# Editing a nanobody against a bacterial dihydrolipoamide succinyltransferase

The target was the dihydrolipoamide succinyltransferase component (E2) of a bacterial 2-oxoglutarate dehydrogenase complex, or possibly one domain of it.

Target sequence: MKIKLKLPRYGMNMEEATIVKWHKQPGDAIKEGDPLYEMETEKVTQVVEAPGDGTMIEILVEEDGIAEVGQAVCVVESA

Starting nanobody, numbered sequentially along the chain: QVQLQESGGGLVQAGGSLRLSCAASGNITSDSVLGWYRQAPGKEREFVAGILIKITDYADSVKGRFTISRDNAKNTVYLQMNSLKPEDTAVYYCAAALSTERPIYWGQGTQVTVSS

Predicted starting complex, target first:
């Protein structure tokens, strides 16, 4: 089952973040808790972890790209 | 749907302390951001404090004086306000934001009045 993972809110006044690094590439296996990407706001850089097991299918927002809260940033296939 | 109910407001002398509580219900999870805003007469609503899991954030004007905390078992967020000043007088609103949604949900507000 393919799932679009969305950029999560990490602060009340957060509207967007820059994706600064992807830790998974299309085809990579994903285990729950694995780092997926790092995102940067004005205040902090945060690692976003995988919510469950699966496979990375597609990256929708490239490194150095800006995503809004709730915007899909990748597609994964769940196990 | 999110419902937020504030309590604990009142009148307090400058230099005093007050603790606000907000009971949250509905689609609130541990991944939701909870927080406090305030609005003084004639001013715009402004951010005071926010909390997600262990991450806290404060407006510069309240850093070191206010502490936000959260009890996930009770779905309740608290604002401990110490060293209160007359300029802290405002209606304080509990706020919630769901992890991947943009809208902010608001409580009805509780009045805090700090007298000199």

Every structure and effect described here came from a computed model of the complex, not from measurement.

## Design 1: R102S

With R102S, in the binder's CDR3 loop, predicted binding went down. Neither the starting nanobody nor this variant could be placed reliably on the target, so no contacts explained the cost of trading a long, positive side chain for a small, neutral one. The starting sequence was kept.

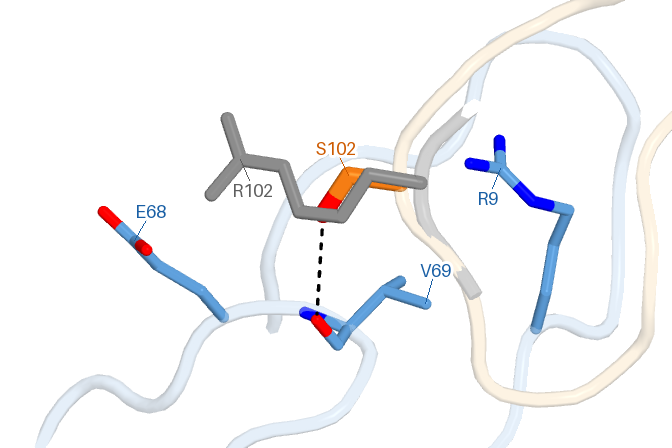
R102S is shown with target Arg9, Glu68 and Val69, with the old side chain gray, the new one orange and the target's residues blue. Here and below, any dashes link polar atoms that lie close in one sampled model; the discussion ignores those that don't recur across predictions.

## Design 2: L52G/K54R/T100Y/R102K

Against the starting sequence, L52G/K54R/T100Y/R102K likely won on predicted binding. The nanobody now took up a defined position. In CDR3, Tyr100 lay against target Lys6, Leu7 and Pro8, while Lys102 formed a salt bridge with target Glu68 and hydrogen-bonded through its backbone to target Arg9.

In CDR2, Gly52 only grazed target Tyr10, and Arg54 rested on that ring while pairing with target Glu49. The added aromatic surface and matched charges plausibly helped, though no single edit could take the credit. All four were carried forward.

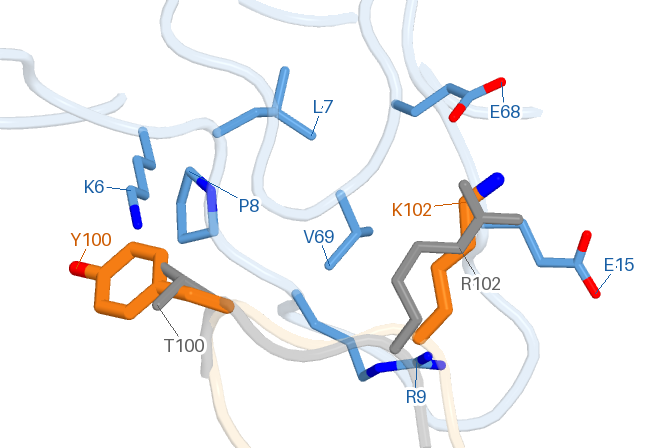
T100Y and R102K are shown with target Lys6, Leu7, Pro8, Arg9 and Glu68.

## Design 3: Y100W

Compared with the best design so far, Y100W was predicted to be worse. The binder's Tyr100 had spanned target Lys6, Leu7 and Pro8, whereas tryptophan kept only the Lys6 contact. The larger ring system apparently fitted this stretch less well, a reminder that more hydrophobic surface need not mean more packing. Tyrosine stayed.

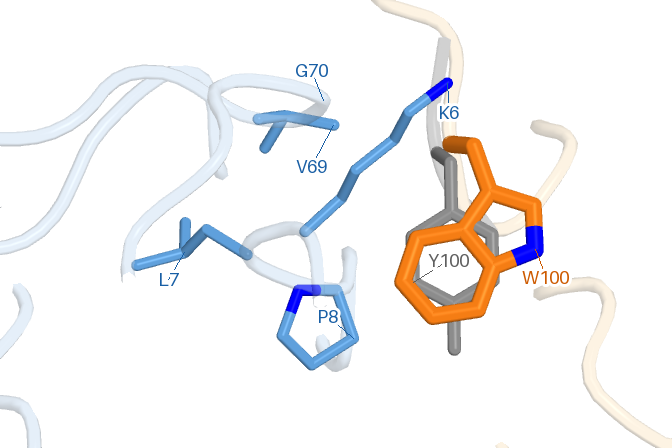
Y100W is shown with target Lys6, Leu7, Pro8, Val69 and Gly70.

## Design 4: S99L

The model indicated that S99L, in CDR3, strengthened the interface. The binder's Ser99 had offered a main-chain hydrogen bond to the backbone of target Arg9. Leucine preserved it and added packing against target Pro8 and Tyr10, whose rings suit a nonpolar neighbour.

In CDR2, Ile55 also gained a backbone hydrogen bond with target Tyr10 and contacts with target Gly11 and Gln46, suggesting that the nanobody seated better overall. Leu99 was carried forward.

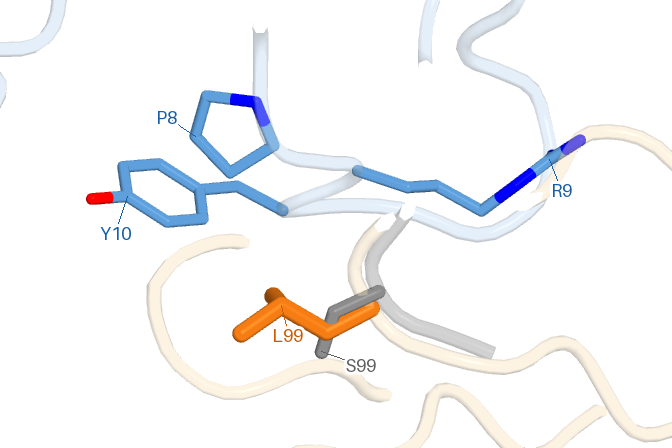
S99L is shown with target Pro8, Arg9 and Tyr10.

## Design 5: A97G

Modelling A97G suggested essentially unchanged binding. Ala97, in CDR3, had leaned on target Arg9, while glycine only brushed target Arg9 and Met12. The binder's Ile53 also lost its packing on target Tyr10, and its Ile55 lost the backbone bond to that residue and the contact with target Gly11. The contacts did not explain why these losses cost so little. The edit was not adopted here.

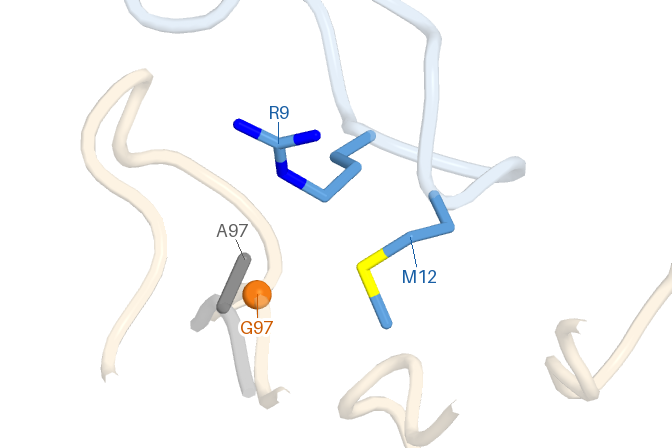
A97G is shown with target Arg9 and Met12.

## Design 6: R54Y

With R54Y, in CDR2, predicted binding stayed about where it was. Arginine had lain against target Tyr10 and hydrogen-bonded to the backbone of target Val47. Tyrosine gave up that bond but contacted both target Tyr10 and Gln46, while the binder's Ile55 lost its own Gln46 contact and its backbone bond to Tyr10. New ring packing may have offset the losses. Arg54 was retained.

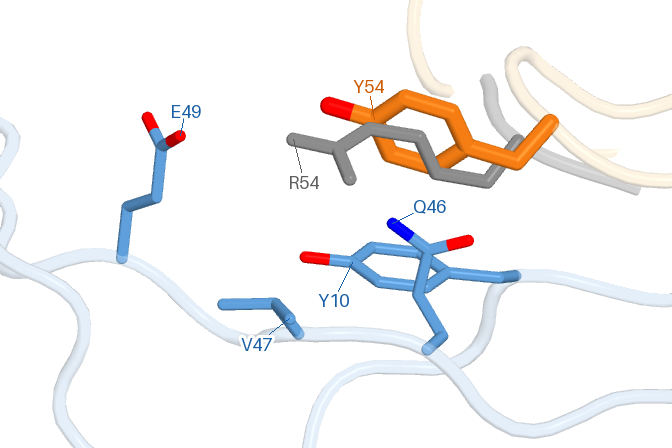
R54Y is shown with target Tyr10, Gln46, Val47 and Glu49.

## Design 7: R54K/Y100T/K102R

Against the best design so far, R54K/Y100T/K102R likely lost on predicted binding. The binder's Lys54 preserved arginine's contacts and added target Gln46, and its Arg102 still paired with target Glu68 but left target Val69. The smaller Thr100 no longer reached target Leu7, and binder Ile55 lost its backbone bond with target Tyr10.

With the charges conserved, a poorer fit was the more plausible cause, though it could not be assigned to one edit. None was kept.

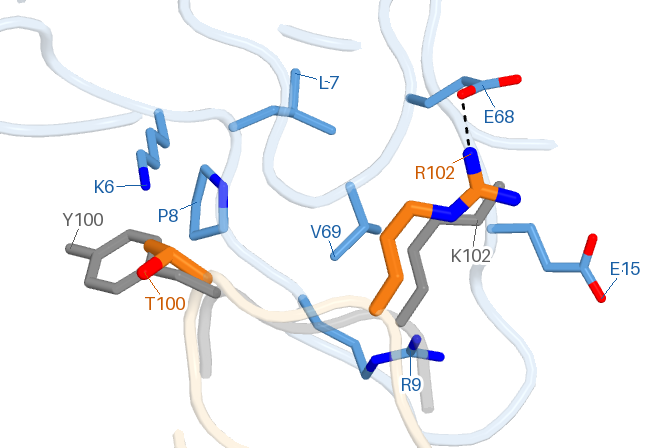
Y100T and K102R are shown with target Lys6, Leu7, Pro8, Glu68 and Val69.

## Design 8: K102W

Set beside the best design so far, K102W was computed to be far worse. The binder's Lys102 had bridged to target Glu68, touched target Val69 and bonded through its backbone to target Arg9. With tryptophan, the model found no reliable arrangement of the complex, so there were no new contacts to inspect. Lost charge and added bulk were both possible causes. Lysine stayed.

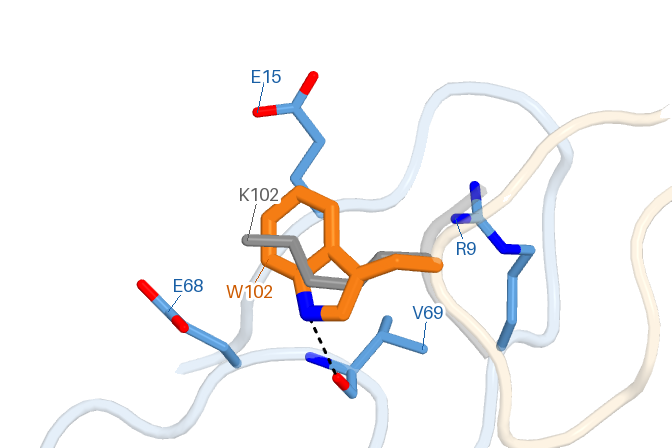
K102W is shown with target Arg9, Glu15, Glu68 and Val69.

## Design 9: V33A

According to the model, V33A, in CDR1, strengthened the interface. Valine had contacted target Arg9, Gly11 and Met12, and alanine kept only Met12. The binder's Arg54 exchanged its bond to target Val47 for a backbone-to-backbone bond with target Tyr10, while binder Ile55 and Lys102 lost contact with target Gly11 and Val69, respectively.

Trimming the branched side chain may have let the target's loop settle better against CDR2, even with less packing. Ala33 was carried forward.

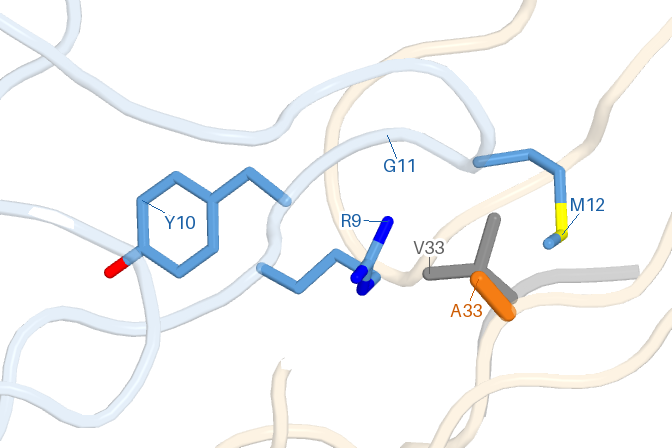
V33A is shown with target Arg9, Tyr10, Gly11 and Met12.

## Design 10: I51V/G52L/I53D/L99V

The prediction for I51V/G52L/I53D/L99V suggested poorer binding. In CDR2, Leu52 pressed on target Arg9 and Tyr10, Val51 made no consistent contact, and Asp53 gave up isoleucine's packing on target Tyr10. Binder Arg54 and Ile55 both lost their backbone bonds to that tyrosine. In CDR3, Val99 behaved much as leucine had.

New contacts, including a hydrogen bond from framework Tyr37 to target Asn13, apparently did not make up for the disturbed CDR2. The set was dropped.

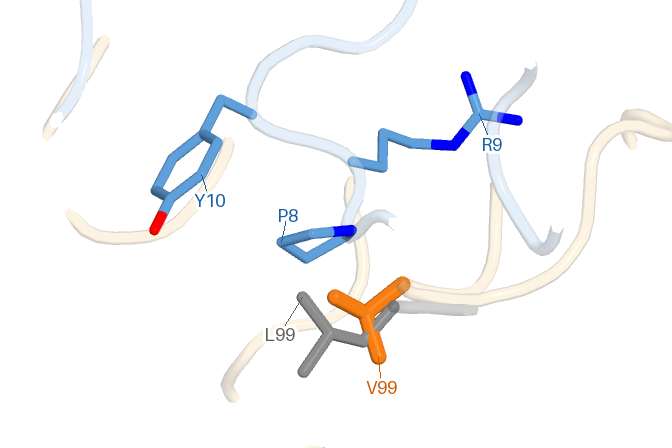
L99V is shown with target Pro8, Arg9 and Tyr10.

## Design 11: L34R/G52S/K102M

With L34R/G52S/K102M, predicted binding fell sharply. Methionine at binder position 102 touched target Glu15 and Val69 but, being uncharged, could not sustain the salt bridge with target Glu68. The binder's Ser52 hydrogen-bonded to the backbone of target Tyr10, while its Arg54 and Ile55 lost their bonds there.

In CDR1, Arg34 only skimmed target Met12, as leucine had. The lost charge pair and rearranged backbone bonds could both have contributed, and the edits were discarded.

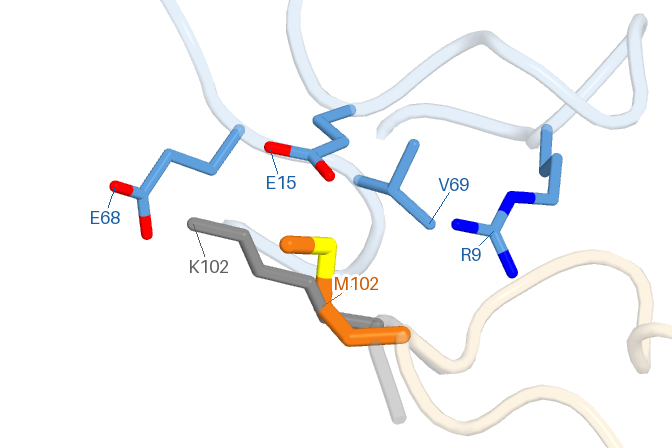
K102M is shown with target Arg9, Glu15, Glu68 and Val69.

## Design 12: Y100Q

Relative to the best design so far, Y100Q came out worse in the prediction. Glutamine kept the contact with target Lys6 but missed Leu7 and Pro8. The binder's Glu101 also lost a backbone bond to target Arg9, although its Ile55 regained target Gly11. A flexible polar side chain had now fallen short just as bulky tryptophan had, suggesting that tyrosine's particular shape mattered. Tyr100 stayed.

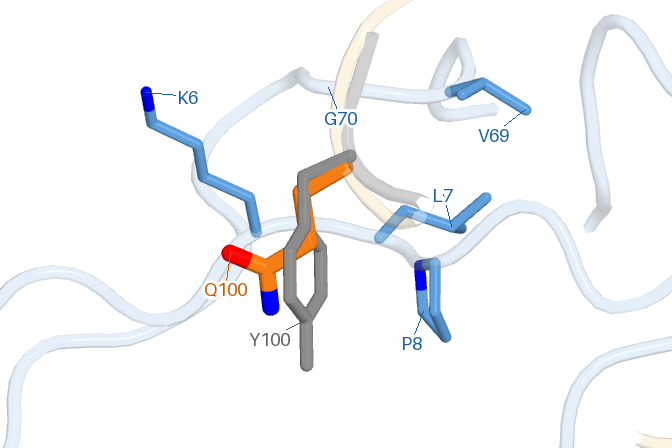
Y100Q is shown with target Lys6, Leu7, Pro8, Val69 and Gly70.

## Design 13: I53R/A97G/P103D

The model found that I53R/A97G/P103D strengthened the interface. In CDR2, Arg53 packed against target Tyr10 as isoleucine had, and added a backbone-to-backbone bond with it. In CDR3, Gly97 eased away from target Arg9, Asp103 came into slight contact with it, and Leu99 again reached target Tyr10.

The new bond may have helped, as may a negative charge near the target's arginine. A97G had been neutral alone in an earlier background, but the contributions here were not separated. All three were carried forward.

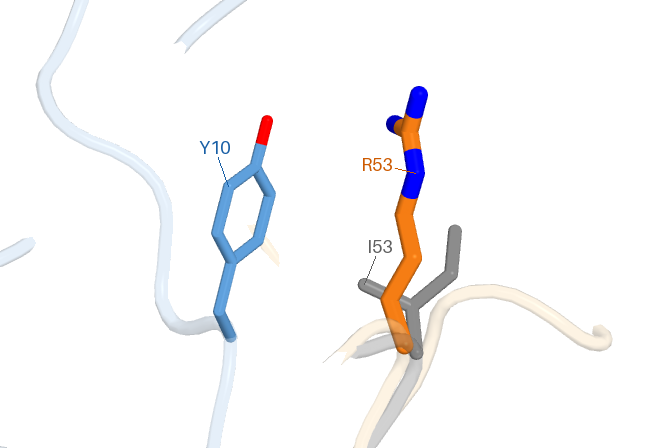
I53R is shown with target Tyr10.

## Design 14: G52L/L99S/Y100V

Modelling G52L/L99S/Y100V suggested much poorer binding. The binder's Leu52 lay against target Arg9 and Tyr10, while its Arg53 and Arg54 lost their backbone bonds to that tyrosine. In CDR3, Ser99 gave up packing on target Pro8 and Tyr10, and Val100 fell short of target Leu7. Weakening both loops at once probably accounted for the size of the drop. Nothing was kept.

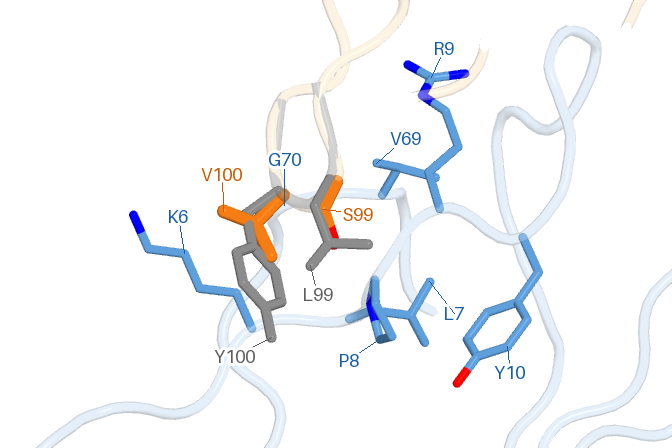
Y100V and L99S are shown with target Lys6, Leu7, Pro8, Arg9 and Tyr10.

## Design 15: L99S

With L99S alone, predicted binding went down. Serine held the backbone bond with target Arg9, and the binder's Leu98 gained a bond to the same residue, but the packing on target Pro8 and Tyr10 disappeared. This mirrored design 4 and supported the inference that leucine's nonpolar side chain was useful in itself. Leu99 was retained.

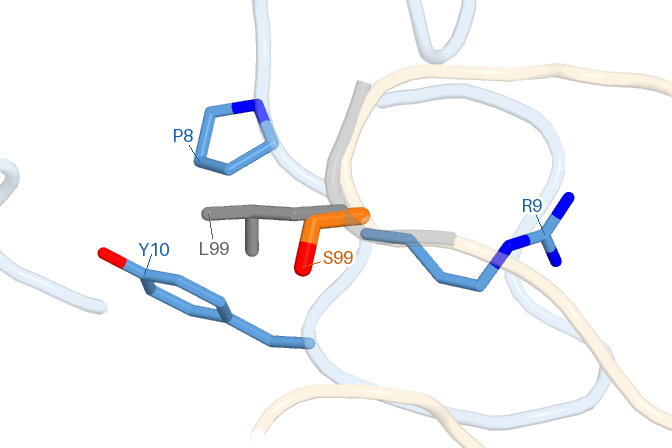
L99S is shown with target Pro8, Arg9 and Tyr10.

## Design 16: G52L

Against the best design so far, G52L alone likely lost on predicted binding. Glycine had scarcely met target Tyr10 and Gly11, whereas leucine packed directly on the tyrosine. In exchange, binder Arg53 lost its packing there, and both it and Arg54 lost their backbone bonds to that residue.

Glycine's value seemed to be the room it left for its neighbours to approach the target. A new bond from binder Leu98 to target Arg9 did not compensate, and Gly52 stayed.

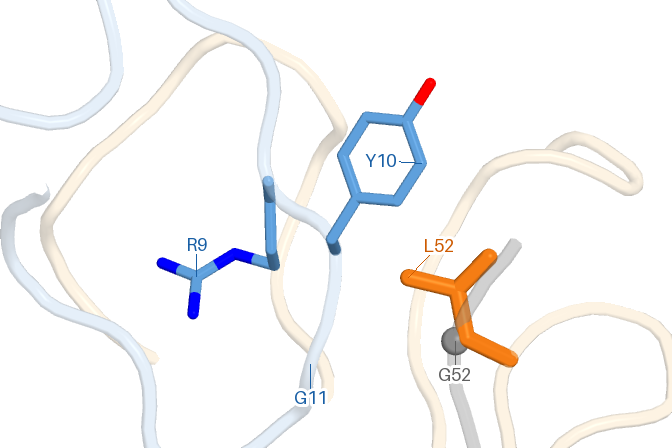
G52L is shown with target Arg9, Tyr10 and Gly11.

## Design 17: G35T

Compared with the best design so far, G35T, in CDR1, was predicted to be far worse. Glycine had made only glancing contact with target Met12, and the threonine variant could not be positioned with confidence. Because that methionine had nestled among binder Ala33, Tyr37, Phe47, Ala95 and Ile104, a branched side chain may have taken space it needed. Gly35 was kept.

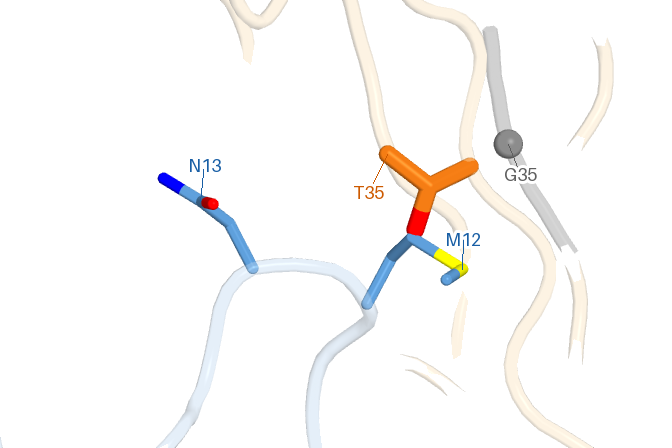
G35T is shown laid onto the earlier design's pose, with target Met12 and Asn13.

## Design 18: L98R

In the model, L98R left the interface about as strong as before. Both leucine and arginine at this CDR3 position made only marginal contact with target Arg9. Tolerance of such a large chemical change suggested that the side chain lay mostly outside the interface. Leu98 remained.

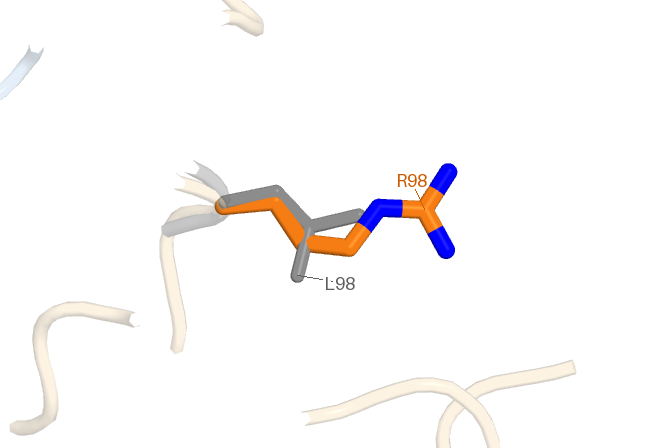
L98R is shown with no target residue close enough to be drawn.

## Design 19: R54D/I55D/D57N/L98I

The prediction for R54D/I55D/D57N/L98I pointed to much poorer binding. The binder's Arg54 had engaged target Tyr10, Val47 and Glu49, and its Ile55 had bonded to target Tyr10 and covered Val44 and Gln46. As aspartates, they lost nearly all contact. Binder Asn57 also forfeited the salt bridge with target Lys43, while Ile98 stayed peripheral.

Short acidic side chains probably suited neither the nonpolar surfaces nor the target's nearby Glu49, though the edits were not tried separately. All were discarded.

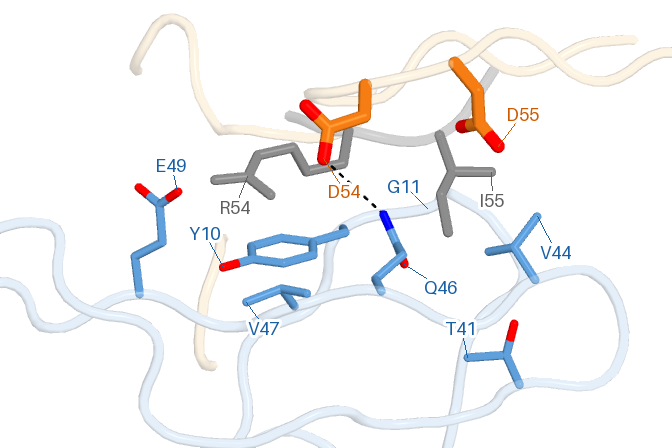
R54D and I55D are shown with target Tyr10, Val44, Gln46, Val47 and Glu49.

## What this target wants from a binder

Design 13 was the best overall, carrying V33A/L52G/I53R/K54R/A97G/S99L/T100Y/R102K/P103D. Its predicted binding was far better than the starting nanobody's, although the modelled interface was only moderately confident.

Final sequence: QVQLQESGGGLVQAGGSLRLSCAASGNITSDSALGWYRQAPGKEREFVAGIGRRITDYADSVKGRFTISRDNAKNTVYLQMNSLKPEDTAVYYCAAGLLYEKDIYWGQGTQVTVSS

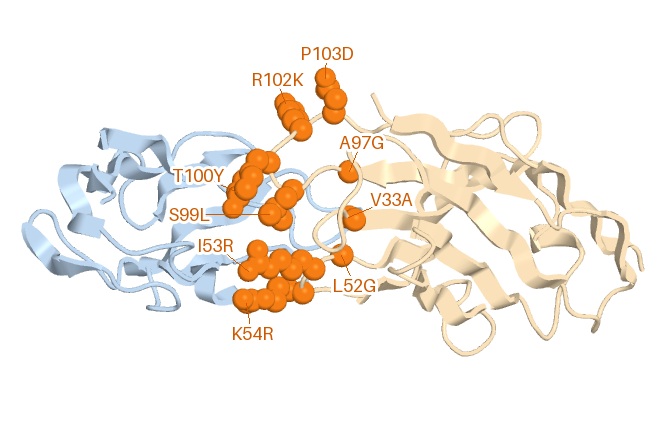
The whole final complex is shown with the target pale blue, the binder pale orange and the side chains that differ from the start as orange spheres.

The predictions favored a binder that held the target's Lys6 to Met12 stretch with both CDR2 and CDR3. In CDR3, they preferred leucine at 99 against target Pro8 and Tyr10, tyrosine at 100 across target Lys6 to Pro8, and a positive side chain at 102, here lysine, beside target Glu68.

In CDR2, they favored backbone bonds from positions 53 to 55 to target Tyr10, along with side chains large enough to pack on its ring. Arginine and tyrosine did about equally well at 54. The final design also paired binder Asp57 with target Lys43, although that pair was never tested alone.

Empty space appeared to matter too. The predictions preferred glycine at binder position 52, near target Tyr10, and alanine at 33 and glycine at 35, where target Met12 lay against framework Tyr37 and Phe47. Binder position 98 tolerated a large change. The choices they disfavored were added bulk at 33, 35 or 52, serine at 99, the tested replacements for Tyr100, uncharged residues at 102 and, on evidence from combined edits only, aspartates at 53 to 55.